The surface covered by the binder consisted of an exposed β-strand, with a loop tyrosine near one end, a phenylalanine at the other and an acidic patch alongside. It belonged to TsaE from Sneathiella, the ATPase subunit of the tRNA (adenosine(37)-N6)-threonylcarbamoyltransferase complex. All structures and effects on binding described here came from a structure prediction model, and none was measured in the laboratory.

The target sequence was: MTHSLIFDRRVPSLAATAILAGEVADLLRPGDIIALGGTLGAGKTAFARALVRHLAQEEIDVPSPTYNLLLTYDFDDFCLYHYDLYRLETPEEAFELDIDEAFDTGVSLIEWPDRLGKYLPAGHLLIEITSEEGASEEARIIRFYGNASWKQRLTALSGAYDA

The starting design, a 67-residue minibinder, was: MVEIIRQRIRGPTVTYTVRITSPESPLPITETYMFNKFDPDKAEEEMIENPVDPEIMRLLVEALRRL

Backbone model:
């Protein structure tokens, strides 16, 4: 059981989603691998865009990876690799997209992580975003799954619910 | 500004890395594209159907057809 639920958070709006994305961005370190899961249209790209904008500390126009498979951002502390692997045909093709450099020295933010198969490292953080039946259109449940190391790193965020 | 900064060929597959910069917000952003090098017409068709920035598309199609 290397991946267990660490905590979840209900976010009522896109603004609340962006705040949570910024809280995650503040704790990232080189070598971190963040997998984004959830249903189609659940807000994976919106979360990714909010995270990137937070790291940039400005309102930039963050492109969405649609046809291209990889966007990179050279931040001062690390390079962020934003993958959308929907169009990846085999897991081995990821090596054409700098995956080993990304996992070694960068921070990786991966949409459609199942496309990596066995190449998705076990130490990743999974952020699963789902809509809630009967809730507002922007409302989401965001669940964090990871190992004991990730649980320790996310302690401040999980404790925020208690306030 | 848009420029190709890397071309990588592995068998039938070519990747291009494109750098995108702006004088007003110089955060370096790159985009990486993967194509079958033997079928540039298909690559162009797919970039039209999945809209790629026209400046980037022209750059990539030109590079592909020169292979």
């Amino acid at each position: 059981m290397t991946h267990s639920l660490i905590f979840d958070r209900r976010v009522p709006s896109l603004a609340a989603t962006a705040i949570l994305a910024g809280e995650v961005a503040d704790l990232l370190r080189p070598g971190d691998i963040i997998a984004l899961g959830g249903t189609l249209g659940a807000g994976k790209t919106a979360f990714a865009r909010a995270l990137v904008r937070h790291l940039a500390q400005e309102e930039i126009d963050v492109p969405s990876p649609t046809y291209n498979l990889l966007l990179t951002y050279d931040f001062d502390d690390f390079c962020l690799y934003h993958y959308d692997l929907y169009r990846l045909e085999t897991p081995e093709e990821a090596f054409e997209l700098d995956i080993d450099e990304a996992f070694d020295t960068g921070v990786s933010l991966i949409e459609w992580p199942d496309r990596l198969g066995k190449y998705l490292p076990a130490g990743h953080l999974l952020i699963e975003i789902t809509s809630e039946e009967g809730a507002s259109e922007e409302a989401r449940i965001i669940r964090f799954y990871g190992n004991a190391s990730w649980k320790q790193r996310l302690t401040a965020l999980s404790g925020a619910y208690d306030a | 500004m848009v420029e190709i900064i890397r071309q990588r060929i592995r068998g039938p597959t070519v990747t291009y890395t494109v750098r995108i910069t702006s004088p007003e917000s110089p955060l370096p952003i790159t985009e990486t594209y993967m194509f079958n090098k033997f079928d540039p017409d298909k690559a162009e068709e797919e970039m039209i159907e999945n809209p790629v920035d026209p400046e980037i598309m022209r750059l990539l199609v030109e590079a592909l057809r020169r292979l």

In the starting model, the binder's third strand and the loop before it paired with the target strand, with backbone hydrogen bonds from Pro28, Thr30 and Thr32 to target Asp74, Thr72 and Leu70, respectively. The binder's Tyr33, Phe35, Glu46, Met47, Asn50 and Val52 gathered around target Tyr67. From the binder's first strand, Arg6 and Arg8 formed salt bridges with target Asp98, and Arg10 with target Glu96. Each trial was made from, and compared with, the best design up to that point, called the baseline. All changes were to the binder.

The first trial changed alanine 43 to tyrosine, in the first helix, and produced a large predicted loss of binding. Ala43 had only grazed target Tyr67, and the variant could not be placed reliably on the target. A bulky ring may not have fitted beside the residues surrounding Tyr67, although there were no dependable contacts to confirm this.

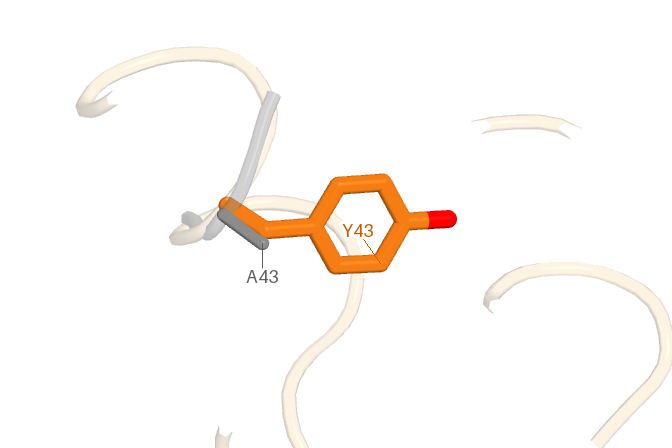
Alanine 43 to tyrosine, with the variant laid onto the earlier design's pose, the old side chain in gray and the new one in orange; target residues, otherwise blue, are too distant to be drawn. The close-ups each come from a single predicted structure, whose polar contacts are dashed; a bond that most other predictions lack is treated as absent in the text.

In the second trial, changing arginine 8 to lysine in the first strand left predicted binding essentially unchanged. Lysine formed a salt bridge with target Asp98 just as arginine had, suggesting that either long, positively charged side chain could serve. The baseline kept Arg8.

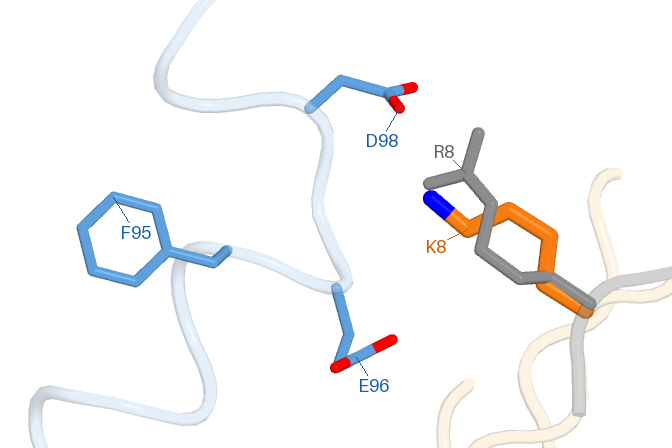
Arginine 8 to lysine, beside target Phe95, Glu96 and Asp98.

The third trial changed isoleucine 29 to valine, in the third strand, and predicted affinity rose. Both side chains rested against target Tyr73, so the contacts did not explain the gain. Valine retains the β-branching that suits a strand and, being one carbon smaller, may have fitted more easily. This variant became the baseline.

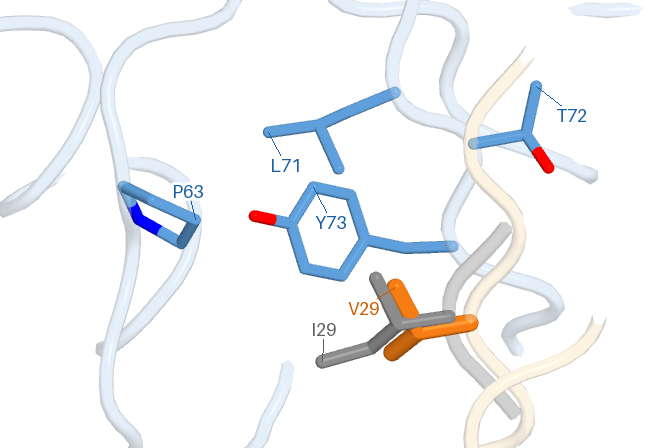
Isoleucine 29 to valine, with target Pro63, Leu71, Thr72 and Tyr73.

The fourth trial combined leucine 27 to tyrosine with threonine 30 to valine, and predicted affinity fell sharply. In the loop before the third strand, Leu27 had lain against target Tyr73 and Phe75, whereas Tyr27 met Ala56 and Phe75. Val30 kept the backbone hydrogen bond to target Thr72 but replaced the side-chain bond with a nonpolar contact. The binder's Pro26 and Glu31 gained contact with target Glu58 and Asn68, respectively, but Pro28 lost its backbone bond and packing with target Asp74, and Val29 left target Tyr73. This end of the strand pairing appeared to have loosened, though neither change could be blamed alone.

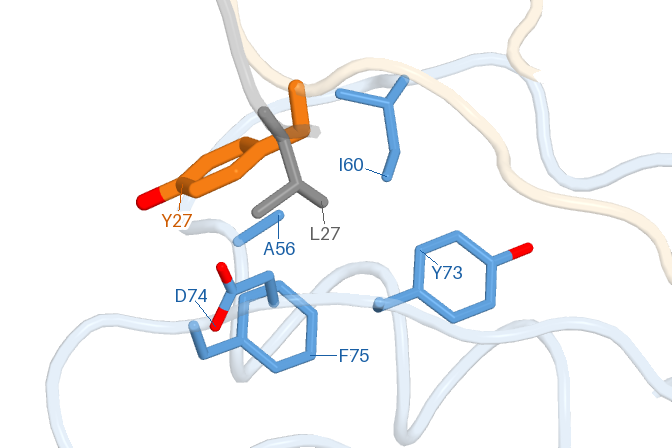
Leucine 27 to tyrosine, with target Ala56, Ile60, Tyr73, Asp74 and Phe75.

Changing threonine 13 to arginine, in the second strand, was computed to be unfavorable in the fifth trial. Thr13 had made only marginal contact with target Glu96. Arg13 formed salt bridges with target Glu89 and Glu93, and the binder's Glu31 gained a hydrogen bond to target Asn68. These additions did not account for the loss, although exposed salt bridges often return little once a flexible side chain has been ordered and stripped of water. The change was not kept.

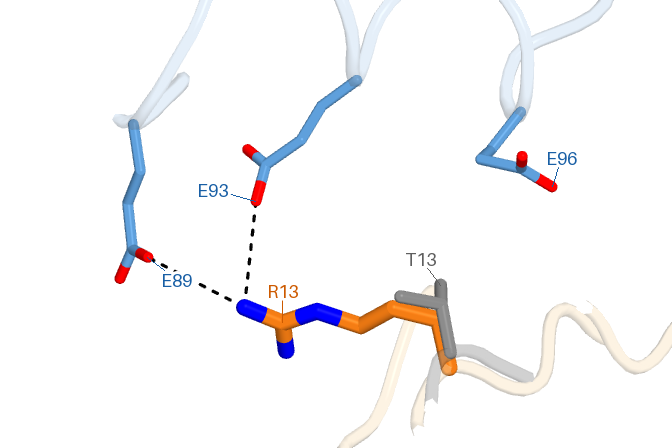
Threonine 13 to arginine, with target Glu89, Glu93 and Glu96.

The sixth trial changed proline 28 to phenylalanine and methionine 47 to asparagine, and predicted binding was greatly reduced. Pro28 had held the loop against target Asp74, and Met47, in the first helix, had leaned on target Tyr67. The variant gave no trustworthy arrangement of the complex. Losing the rigidity of proline, the nonpolar reach of methionine, or both could have been responsible.

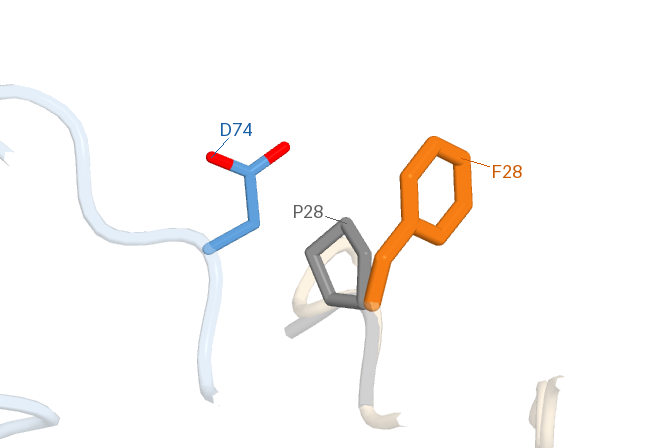
Proline 28 to phenylalanine, next to target Asp74.

In the seventh trial, arginine 10 to valine together with threonine 30 to serine gave a predicted gain. Val10 stayed in contact with target Glu96 without the former salt bridge, and Ser30 kept the backbone bond to target Thr72 without the side-chain bond. Neither lost interaction therefore seemed essential. Valine may have steadied the first strand or relieved crowding among its positive charges, but the effects of the two changes could not be separated. Both entered the baseline.

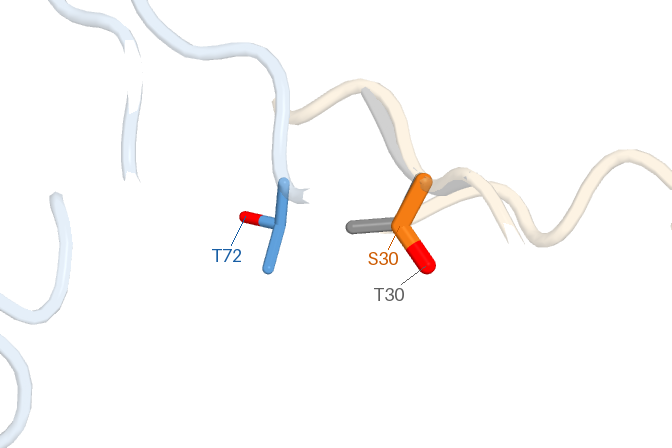
Threonine 30 to serine, next to target Thr72.

The eighth trial paired arginine 8 to tyrosine with arginine 19 to alanine, and predicted affinity decreased. Tyr8 lay against target Glu96 instead of bridging to Asp98. In the second strand, Ala19 could not reach target Asp74, with which Arg19 had formed a salt bridge, and the binder's Thr15 also lost contact with target Glu96. Poorer charge complementarity was a plausible cause, though the share of each position remained unknown.

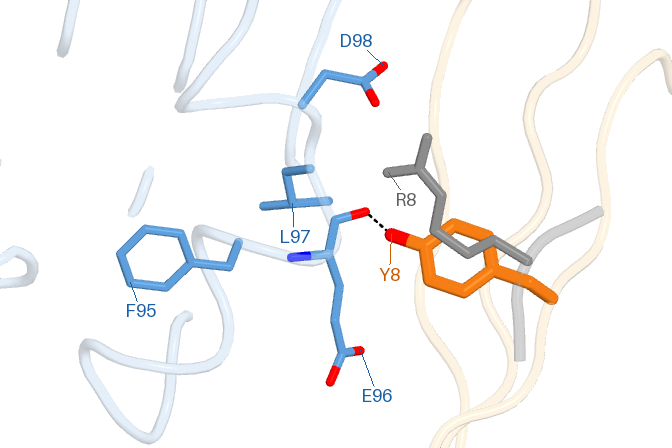
Arginine 8 to tyrosine, with target Phe95, Glu96, Leu97 and Asp98.

Valine 29 to alanine and glutamate 46 to histidine, made together in the ninth trial, were computed to be strongly unfavorable. Ala29 still touched target Tyr73, though with less nonpolar surface to offer. Glu46, in the first helix, had both packed against and hydrogen-bonded to target Tyr67, whereas His46 only brushed Tyr67 and Arg87. New contacts from the binder's Glu31 to target Asn68 and from Thr32 to target Leu97 did not compensate. A looser hold on Tyr67 was the most visible explanation, but the smaller residue at position 29 may have contributed.

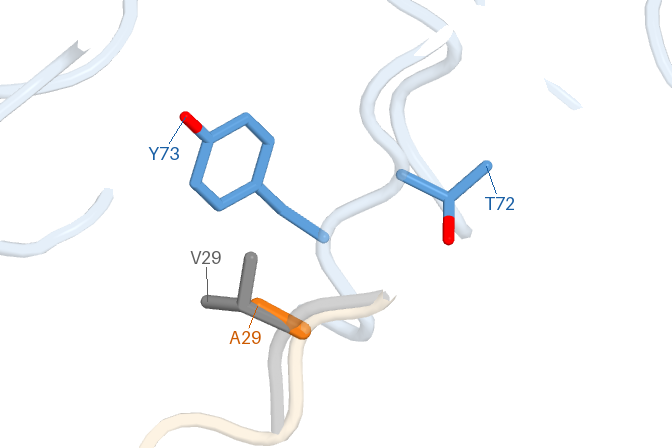
Valine 29 to alanine, with target Thr72 and Tyr73.

The tenth trial changed glutamate 62 to alanine, in the second helix, with no appreciable effect on predicted affinity. Neither residue made a lasting contact with the target, as expected for a position outside the interface. Glu62 was retained.

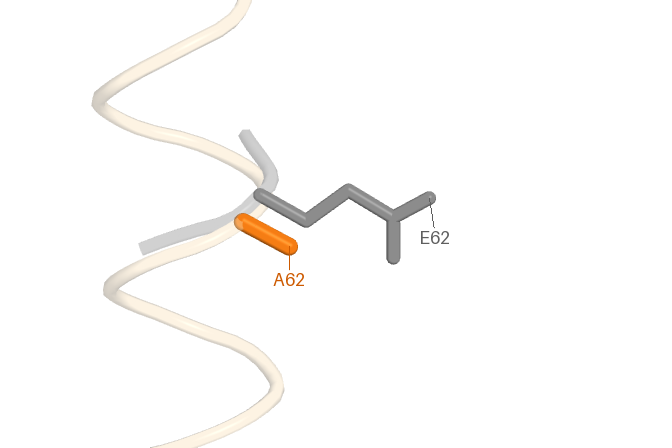
Glutamate 62 to alanine, with no target residue near enough to be drawn.

When the eleventh trial changed serine 30 to glutamine, predicted affinity fell. The backbone bond to target Thr72 survived, and the binder's Thr32 and Phe35 gained packing against target Leu97 and Tyr67, respectively. However, Pro28 lost both its backbone bond and its packing with target Asp74, as in the fourth trial. The longer side chain may have disturbed the neighboring end of the strand pairing.

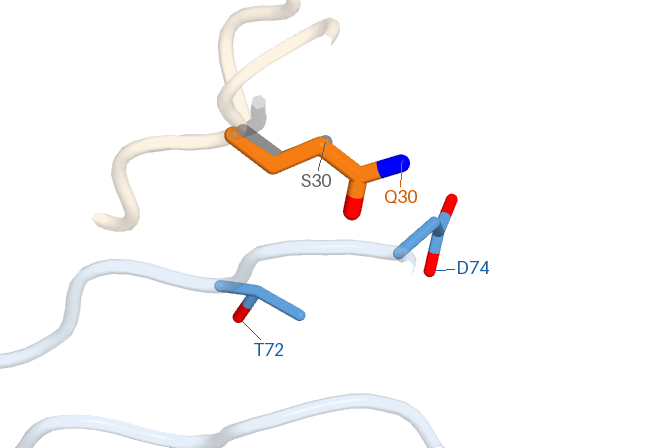
Serine 30 to glutamine, with target Thr72 and Asp74.

The twelfth trial joined arginine 6 to glycine with leucine 27 to tyrosine and brought a large predicted loss. Gly6 gave up the salt bridge to target Asp98, and glycine also tends to destabilize a strand. Where Leu27 had touched target Phe75, Tyr27 reached Ala56 and Asp74 as well. The binder's Arg8 gained a hydrogen bond to the backbone of target Phe95, and Pro26 again met target Glu58. Both variants carrying Tyr27 had thus fared poorly, but each included another change that could have caused the loss.

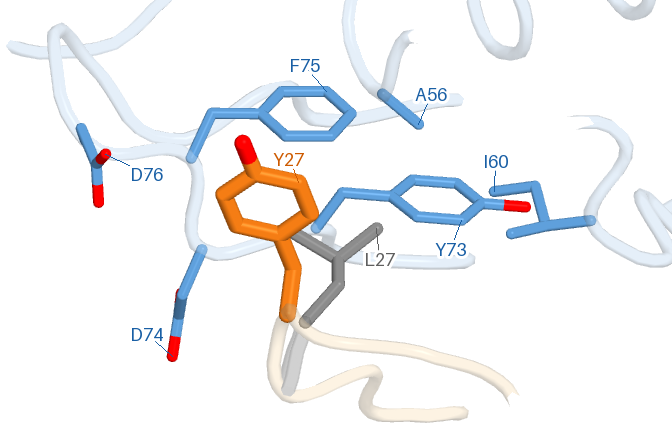
Leucine 27 to tyrosine, with target Ala56, Ile60 and Tyr73 through Asp76.

The thirteenth trial again changed threonine 13 to arginine, and predicted binding was improved. In this baseline Thr13 had rested against target Glu96. Arg13 lay along target Glu93 and Glu96 and formed salt bridges with both, whereas in the fifth trial it had paired with Glu89 and Glu93. The two backgrounds differed only at positions 10 and 30, so a reasonable inference was that replacing Arg10 had freed Glu96 for a new partner. Arg13 joined the baseline.

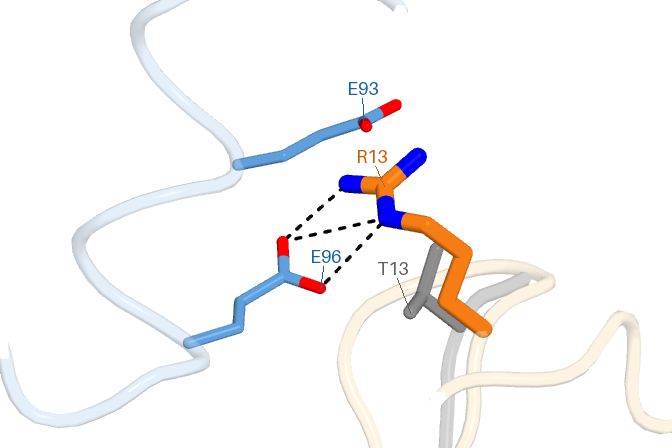
Threonine 13 to arginine, with target Glu93 and Glu96.

In the fourteenth trial, proline 26 to valine and methionine 47 to glutamine decreased predicted affinity substantially. Loop position 26 had no stable contact with the target before or after, while Gln47 lost the contact that methionine had made with target Tyr67. The binder's Arg13 gave up its packing against target Glu93 and Glu96 and traded its salt bridge with Glu96 for one with Glu89, and Glu31 gained a hydrogen bond to target Asn68. As in the sixth trial, a polar residue at position 47 probably suited the tyrosine ring poorly, but both trials also removed a loop proline.

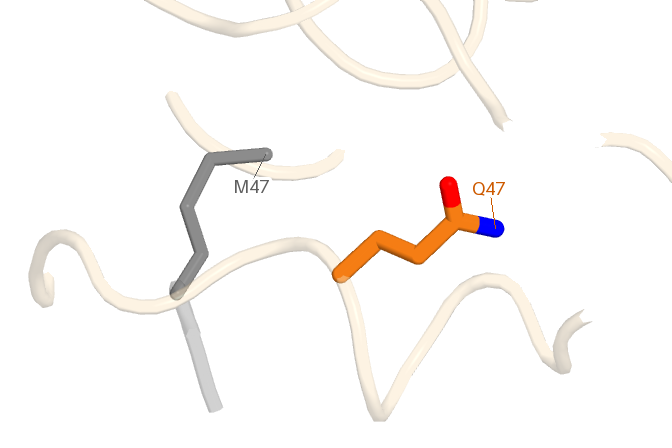
Methionine 47 to glutamine, with the old binder laid onto the new pose and no target residue near enough to be drawn.

Changing isoleucine 20 to valine in the fifteenth trial left predicted binding about the same. This second-strand position did not engage the target with either residue, and the loss of one carbon was apparently tolerated. The baseline kept Ile20.

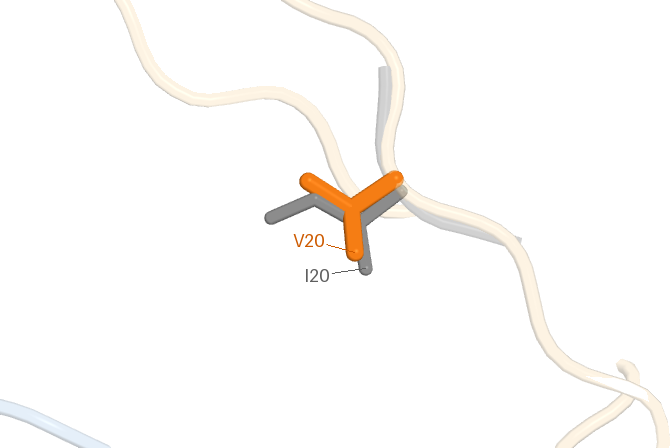
Isoleucine 20 to valine, with no target residue near enough to be drawn.

The sixteenth trial changed phenylalanine 35 to histidine and glutamate 55 to alanine, and predicted affinity fell steeply. In the third strand, His35 packed against target Tyr67, which Phe35 had only skimmed, while position 55, in the second helix, had no persistent target contact in either form. The contacts offered no clear explanation. A more polar ring beside Tyr67, or an effect of either change on the binder's own fold, remained possible.

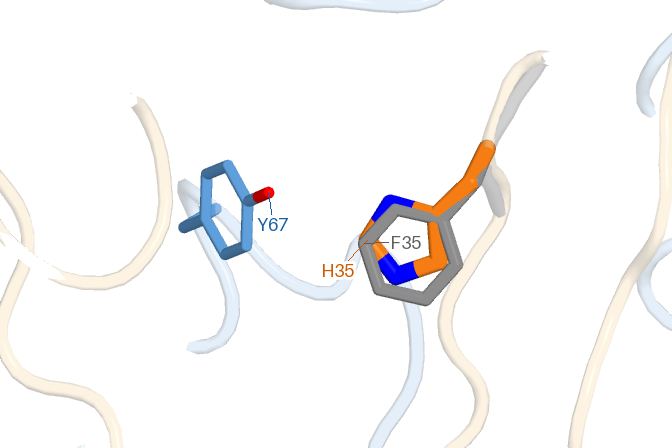
Phenylalanine 35 to histidine, next to target Tyr67.

The best design overall came from the thirteenth trial and carried isoleucine 29 to valine, arginine 10 to valine, threonine 30 to serine and threonine 13 to arginine. It showed a large predicted gain over the starting design, and its interface was modelled with confidence.

Its sequence was: MVEIIRQRIVGPRVTYTVRITSPESPLPVSETYMFNKFDPDKAEEEMIENPVDPEIMRLLVEALRRL

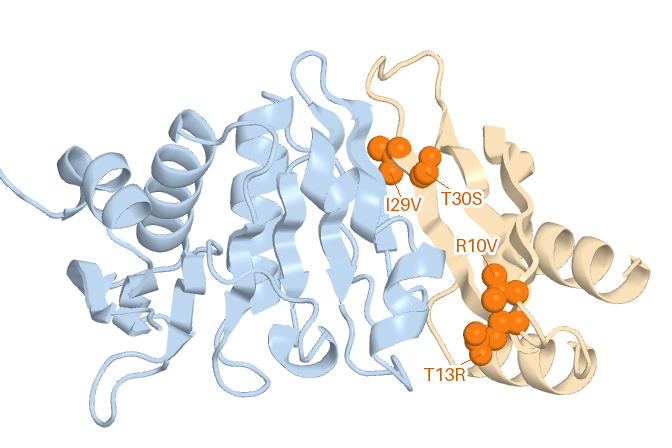
The whole final complex, with the target in pale blue, the binder in pale orange and the side chains that differ from the start as orange spheres.

Taken together, the predictions favored a binder that paired with the target strand at Leu70, Thr72 and Asp74 through the backbone of its own residues 32, 30 and 28. Compact side chains suited this stretch, with valine preferred to isoleucine at position 29 and serine to glutamine at 30, while Leu27 covered target Phe75. The favored design also enclosed target Tyr67 with Tyr33, Asn50, Val52, a hydrogen-bonding glutamate at 46 and a nonpolar methionine at 47, and set Met34 against target Leu69, Glu93, Glu96 and Leu97.

Opposite the target's acidic residues, the predictions favored carefully placed positive charge: Arg6 and either arginine or lysine at position 8 for target Asp98, Arg19 for target Asp74, and Arg13 for target Glu93 and Glu96, the last only once Val10 and Ser30 were present. They argued against tyrosine at position 43 and glutamine at 30. With less certainty, because the changes came in pairs, they also disfavored aromatic residues at 27 and 28, polar replacements for Met47, histidine at 35 or 46, and removal of the loop prolines or of the positive charges at 6, 8 and 19.